The target is the ethanolamine utilization protein EutQ from Alphaproteobacteria, or possibly one domain of it. The site is a patch of β-strands with an adjoining loop.

Target sequence: MTQTKSPARLVKFTDLEFTPRAEGGDQAQLANICSSADGSELGCGMARLRNARLEWTVKYDEVLYVVEGQVRVHTPDGVLTANSKDSIWLPAGTPLVYEAEDALVFFAIHPANWAETKSD

Starting 70-residue minibinder: SEEEEALERLLEFLRRNGKLEEFEAEFDGEEAREFARLYARFLEESPFGKNPKVAYKFAKFKMRRRRRRR

Computed backbone of the complex, before any changes:
Amino acid sequence: MTQTKSPARLVKFTDLEFTPRAEGGDQAQLANICSSADGSELGCGMARLRNARLEWTVKYDEVLYVVEGQVRVHTPDGVLTANSKDSIWLPAGTPLVYEAEDALVFFAIHPANWAETKSD
Amino acid sequence: SEEEEALERLLEFLRRNGKLEEFEAEFDGEEAREFARLYARFLEESPFGKNPKVAYKFAKFKMRRRRRRR
């Protein structure tokens, strides 16, 4: 089934609305750029991380790009330390801990509707 | 021994968190010893004050990946 996609648009950084993450909202605020609501298979947004130690297992493929600061992603294969302009690849199923004192990141995920998909 | 201590530490975590039955359904005795070494390593390496739940998740991930390669 194919949804109609939203038209191309500019998303200015200054128009982003950062809201607390559902879990650990005192450590992370998220802003959507595009999502399944746009009919997109790609989900994108930005995150502001402050004194963050966020445990998660990614349910999607994810790329992080560090705009400002440093992010340390602890994985079973080691710690991935990314500074400004660096990227981190995180395949679906990876258990991890996001660690950052003060960072701004862009993220892209697939599928965008990971939270809506039922699994048997 | 160091191996016995690692295994006992893992078993204690499993009992306290109600995971023992689930664990034994997936991993045999040889695998449990290897799992225990990984668990102990990740527990020691944790920058977050020896977080057992993270150490367990990391050890389980590596054990499952090894099995898929066989």

The target's strands present Arg53, Glu55, His74, Thr75, Pro95, Leu96 and Val97, and its loop adds Pro76 and Asp77. All structures here are modeled, and every outcome is a prediction drawn from them, not a measurement. Each candidate is compared with its parent, the best design so far. Substitutions are always in the binder, and the residues they touch belong to the target.

What happens with Phe58Tyr and Phe61Pro, both in the binder's fourth helix? Phe58 rests on His74, Thr75, Pro76, Pro95 and Leu96, and Phe61 on both prolines. The result is a predicted loss, with no reliable placement on the target. Proline disrupts helices and tyrosine adds a polar hydroxyl, so either could be responsible.

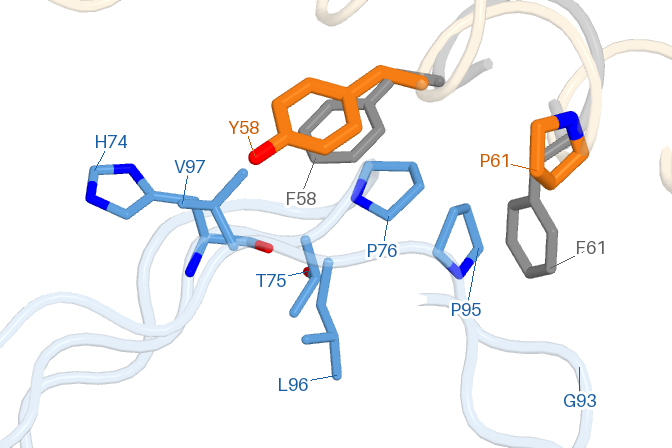
Phe58Tyr and Phe61Pro overlaid on the parent's pose near target Pro76 and Pro95, with old side chains gray, new ones orange and target residues blue. Only one of the repeated predictions is pictured each time, with dashes for its possible hydrogen bonds; the text follows the consensus of the predictions, so the two can differ.

How about Lys62Tyr with Arg65Gln, further along that helix? Both original residues form salt bridges with Asp77, and Lys62 also touches Pro76. A large loss is predicted, and the binding geometry becomes uncertain. Removing both positive partners of Asp77 is a plausible cause.

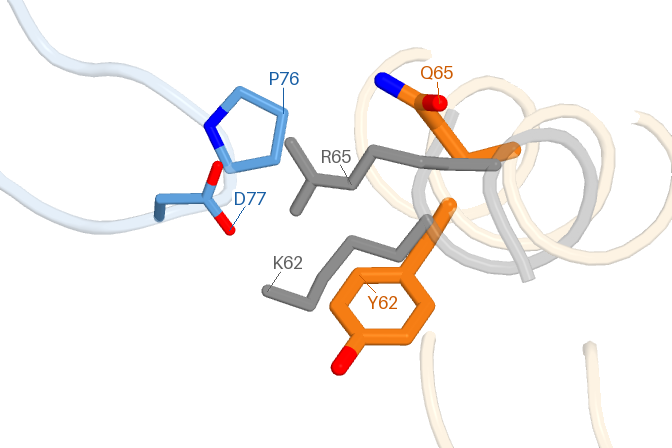
Lys62Tyr and Arg65Gln beside target Pro76 and Asp77.

What do Phe42Tyr, Phe48Asn, Phe61Tyr and Lys62Arg do together? Phe42, in the third helix, touches Pro76, and Phe48, in the following loop, meets Arg53, His74 and Val97. Phe61 covers the prolines, while Lys62 reaches Pro76 and Asp77. This is a predicted gain, and the candidate becomes the parent. Tyr42 adds a hydrogen bond to Pro76's backbone, and Asn48 makes one to Arg53 while leaving His74 and Val97. Tyr61 still covers both prolines, and Arg62 keeps Pro76 without the salt bridge. The new hydrogen bonds may help, though no substitution can be credited alone.

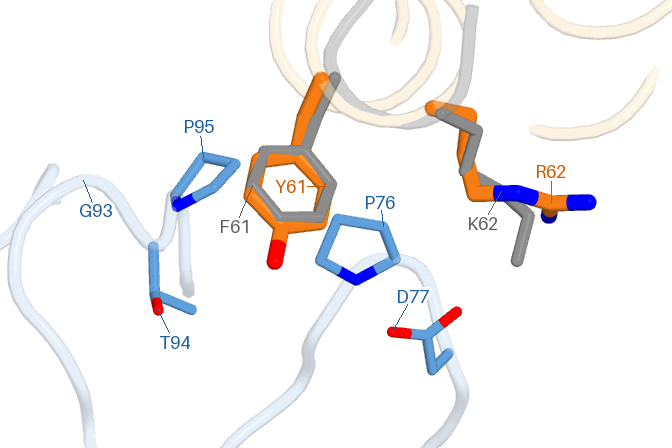
Phe61Tyr and Lys62Arg near target Pro76, Asp77 and Pro95.

Where do Asn48Gln, Lys57His, Phe58Ile and Arg62Met lead? Asn48 bonds to Arg53, Lys57 pairs with Glu55, Phe58 occupies the middle of the site, and Arg62 leans on Pro76. They bring a large predicted loss and no dependable docking. Losing the central ring may matter, but positive charges disappear too.

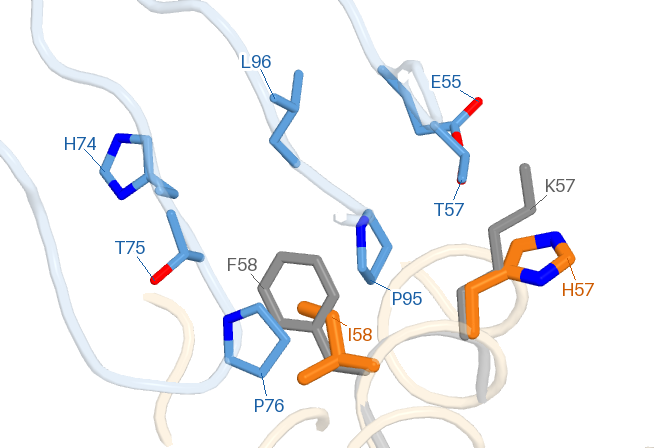
Phe58Ile and Lys57His overlaid on the parent's pose near target Glu55, His74 and Pro95.

What about Tyr61Met alone, replacing the ring that lies on Pro76 and Pro95? The predicted loss is large, and the binder finds no convincing position. Aromatic faces stack well against proline rings, and flexible methionine, although hydrophobic, probably cannot supply that flat surface.

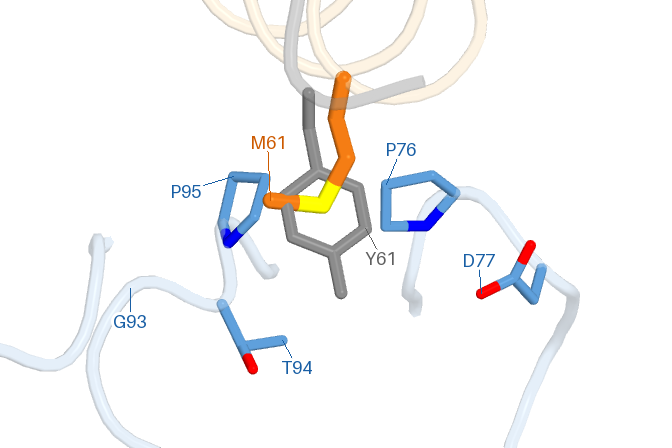
Tyr61Met beside target Pro76 and Pro95.

How does the binder respond to Pro47Ser and Arg65His? Pro47 touches His74 from the loop, and Arg65 pairs with Asp77. Predicted binding is about the same, so the parent stays. Ser47 hydrogen-bonds to His74 and, through backbone, to Arg53. His65 makes no lasting contact, but Arg62 takes over the salt bridge, suggesting that Asp77 accepts a partner from either position.

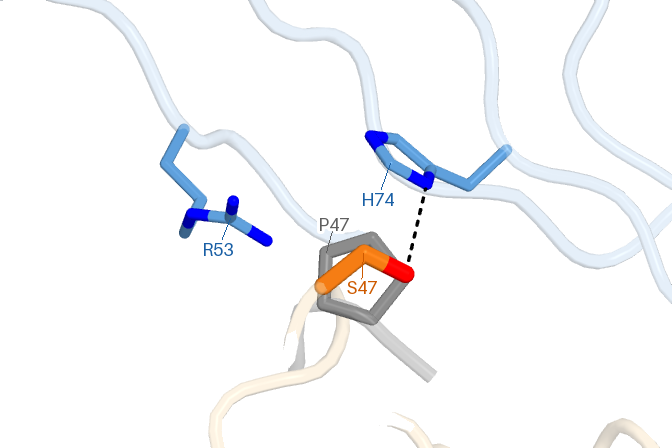
Pro47Ser near target Arg53 and His74.

What follows from Lys50Tyr, at a loop position with no steady hold on the target? A gain is predicted, and Tyr50 is carried forward. It lies against His74 and hydrogen-bonds to it. Binder Pro47 gives up His74, while binder Asn51 gains a hydrogen bond to Glu55. Tyrosine probably suits histidine by offering both a ring and a polar group.

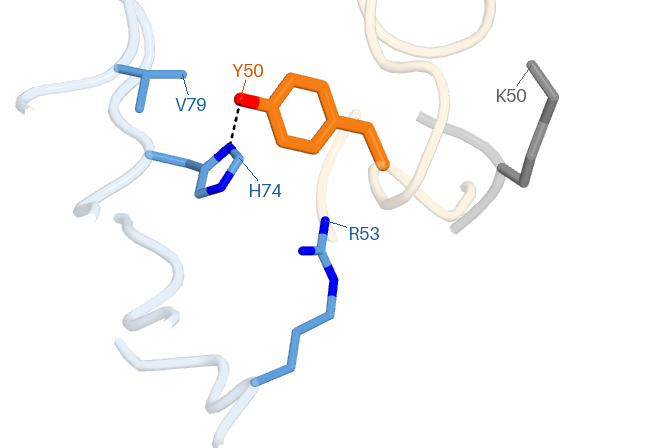
Lys50Tyr near target Arg53, His74 and Val79, with the old binder overlaid on the new pose.

What if Asn51Arg is combined with Phe58His? Asn51 has that bond to Glu55, and Phe58 spans the central patch. The pair gives a large predicted loss. Arg51 holds nothing steadily, and His58 keeps Thr75, Pro76 and Pro95 but loses His74 and Leu96. The smaller, more polar ring seems to cover the patch poorly, although the missing hydrogen bond may contribute.

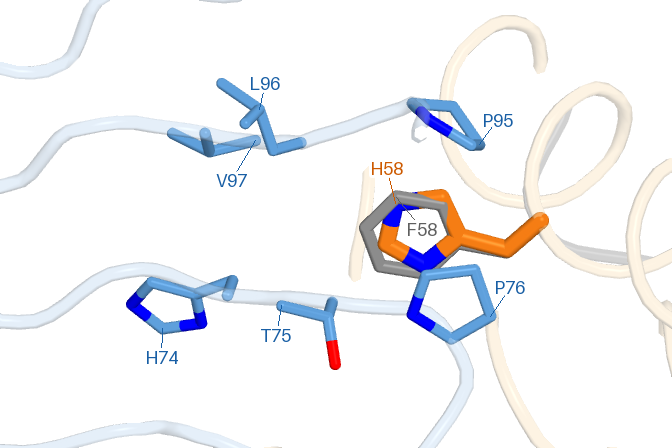
Phe58His among target His74, Thr75, Pro76, Pro95 and Leu96.

How does Lys57Arg fare, given that Lys57 now rests on Pro95? The prediction hardly moves, and lysine stays. Arg57 only grazes Glu55, Trp56 and Pro95, so its broader charged tip apparently finds no firm partner.

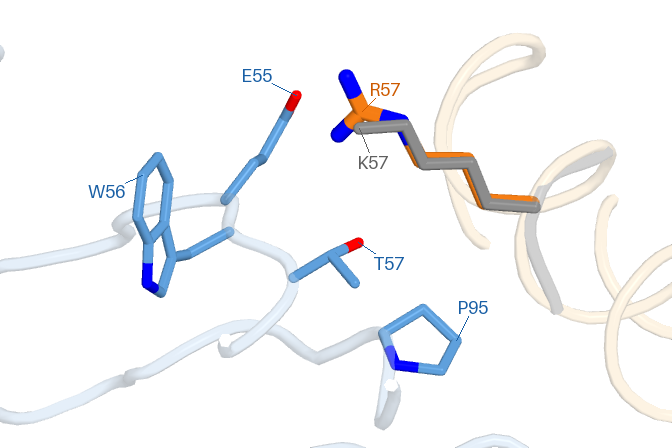
Lys57Arg near target Glu55, Trp56, Thr57 and Pro95.

What comes of Gly49Asp with Phe58His? Gly49, in the loop, just brushes Arg53, while Phe58 makes its broad central contact. Again the predicted loss is large, and no trustworthy complex emerges. Histidine at 58 is a recurring suspect, but replacing glycine could also strain the loop.

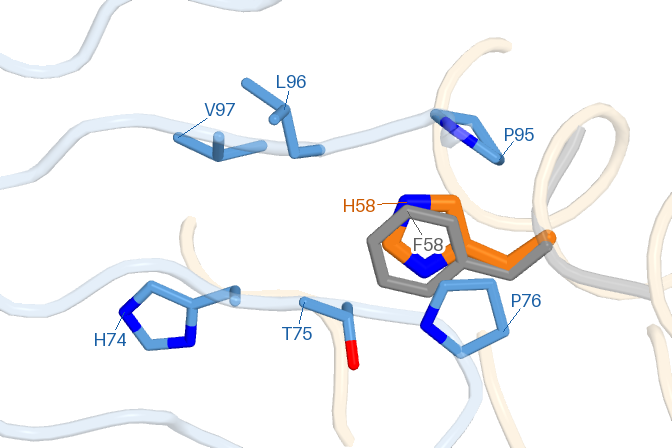
Phe58His near target His74, Pro76, Pro95 and Leu96.

And Phe58Tyr by itself, adding just a hydroxyl to the ring between His74 and Pro95? That alone produces a large predicted loss, leaving the binder's placement unresolved. The spot probably lacks room or a bonding partner for the hydroxyl. Together with the histidine and isoleucine candidates, this suggests a close fit to phenylalanine.

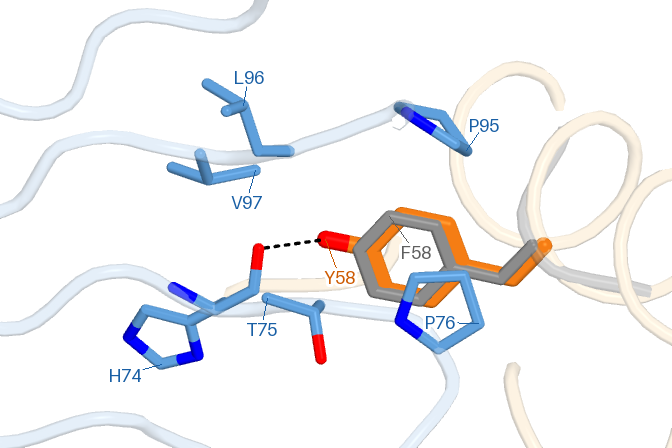
Phe58Tyr among target His74, Thr75, Pro76, Pro95 and Leu96.

What is the effect of Asn51Lys, Val54His, Lys57Phe and Tyr61Asn? Asn51 bonds to Glu55, Val54 sits against Glu55 and Val97, Lys57 touches Pro95, and Tyr61 covers both prolines. A large predicted loss follows, without a credible docked structure. Removing the ring at 61 could suffice, judging from methionine, so we learn little about the others.

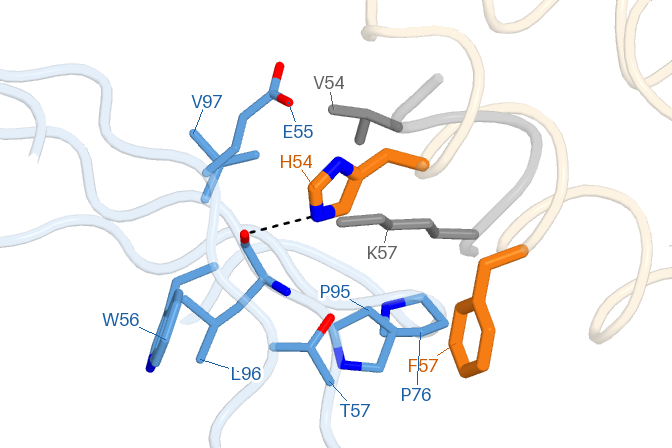
Val54His and Lys57Phe near target Glu55, Pro95 and Val97.

What happens under Lys57Glu and Arg62Lys, where the old residues lean on Pro95 and Pro76, respectively? The prediction is essentially level, and neither is adopted. Glu57 scarcely reaches Pro95, while Lys62 keeps Pro76 and restores a salt bridge to Asp77. Either the charge at 57 matters little or the effects offset each other.

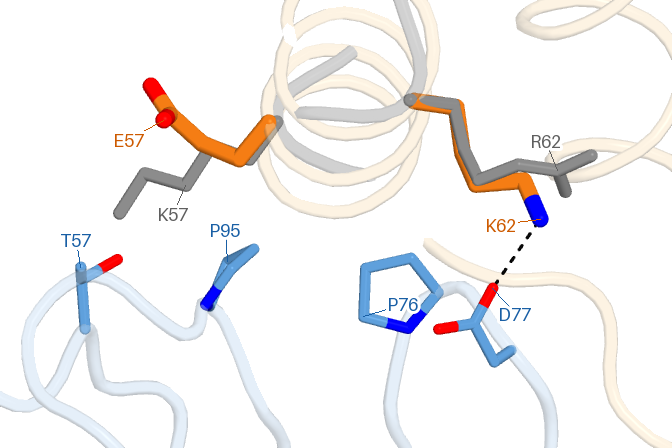
Arg62Lys and Lys57Glu near target Thr57, Pro76, Asp77 and Pro95.

What does Ser46Ala do, at a loop position without a persistent target contact? No real change is predicted, and the parent stands. Alanine also stays clear of the target, so the serine hydroxyl appears dispensable.

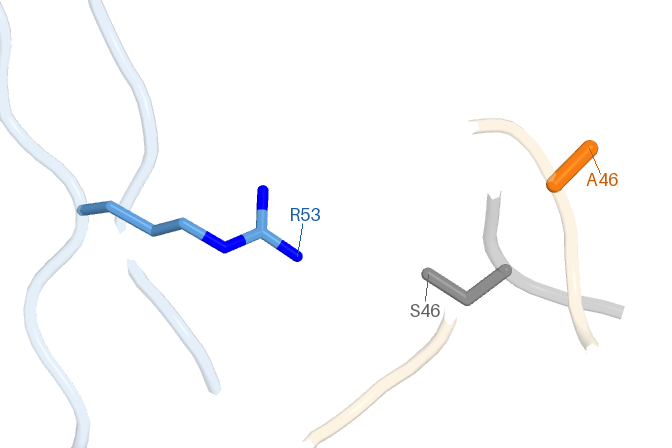
Ser46Ala with target Arg53.

How do Tyr42Glu and Val54Ile play out? Tyr42 touches Pro76 and bonds to its backbone, and Val54 meets Glu55 and Val97. Here the predicted loss is large, with no well-defined binding mode. Glutamate replaces a ring with negative charge near the Asp77 loop, and isoleucine may crowd its spot, but their effects cannot be separated.

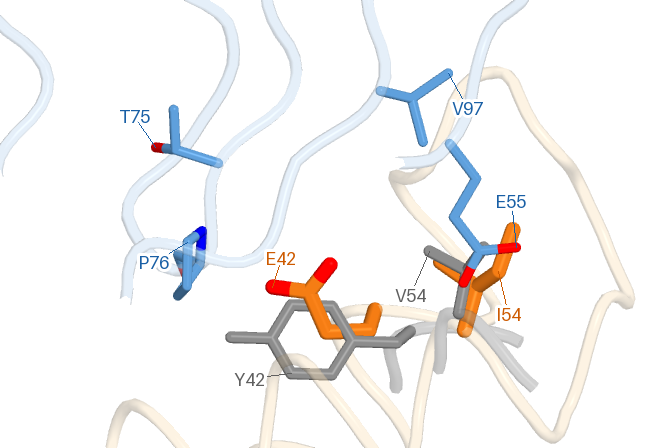
Val54Ile and Tyr42Glu near target Glu55, Pro76 and Val97.

What about Tyr42Ala, Gly49Leu, Phe58Tyr and Tyr61His? The rings at 42, 58 and 61 all touch Pro76, and Gly49 skims Arg53. The candidate shows a large predicted loss and cannot be placed with confidence. Tyr58 was damaging alone, and altering the other rings may compound the problem.

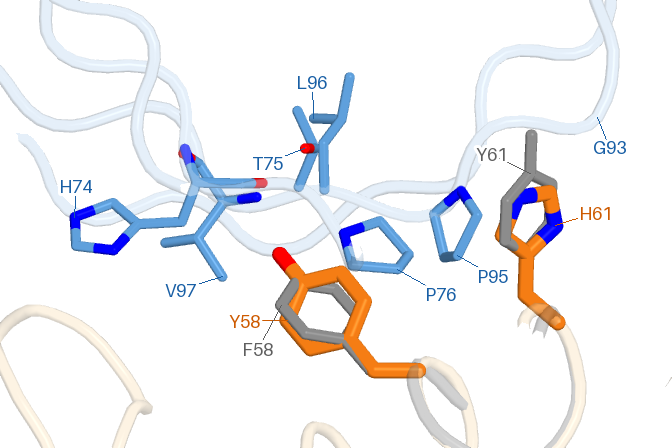
Phe58Tyr and Tyr61His overlaid on the parent's pose near target His74, Pro76 and Pro95.

Where does Tyr50Glu take us, replacing the ring that lies against His74 and bonds to it? It is a predicted loss. Glu50 has no stable contact, and binder Asn51 loses its bond to Glu55. Binder Pro47 returns to His74 and Lys57 pairs with Glu55 again, apparently without compensating. Since neither lysine nor glutamate engages the target here, the ring probably matters.

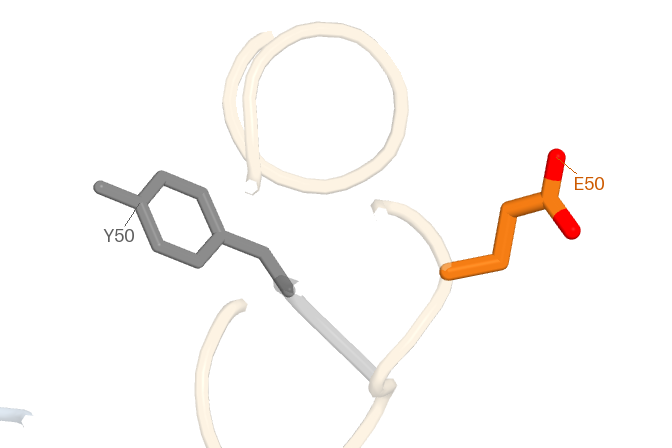
Tyr50Glu, with the old binder overlaid on the new pose.

What results from Glu45Asp in the loop and Pro52Ala early in the fourth helix, where neither original residue steadily touches the target? The pair yields a predicted gain and is kept. The new residues make no steady contact either, but binder Asn48 now has a backbone hydrogen bond with Arg53 and rests against His74. The loop may settle differently, though the contacts do not reveal how or which substitution is responsible.

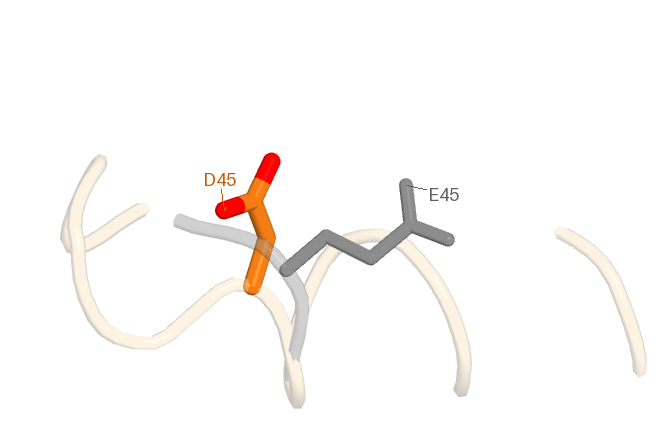
Glu45Asp, with no target residue close enough to be drawn.

That candidate is the best overall, with a large predicted gain over the start and a confidently modeled interface. It carries Phe42Tyr, Glu45Asp, Phe48Asn, Lys50Tyr, Pro52Ala, Phe61Tyr and Lys62Arg.

Final sequence: SEEEEALERLLEFLRRNGKLEEFEAEFDGEEAREFARLYARYLEDSPNGYNAKVAYKFAKYRMRRRRRRR

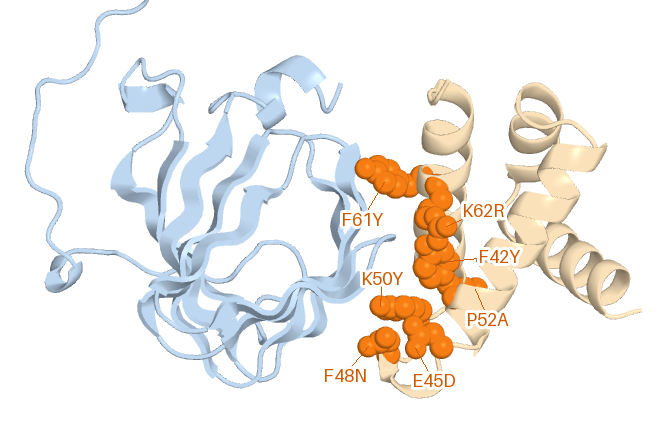
The final complex, with the target pale blue, the binder pale orange and side chains that differ from the start shown as orange spheres.

So what does this target want? The predictions favor aromatic rings around its Pro76 and Pro95: phenylalanine specifically at binder position 58, and tyrosine or phenylalanine at 61 and 42, with Tyr42 also bonding to the target's backbone. They favor tyrosine at 50 against His74. The best design also has small, hydrophobic Val54 against Val97, and asparagines at 48 and 51 bonding to Arg53 and Glu55, though these are never tested singly. Asp77 appears to want a positive partner from 62 or 65, while 46 and 57 look more tolerant.

The predictions argue against even an added hydroxyl at 58, a flexible chain in place of the ring at 61, a charged side chain at 50, and removing the positive charges at 62 and 65 together.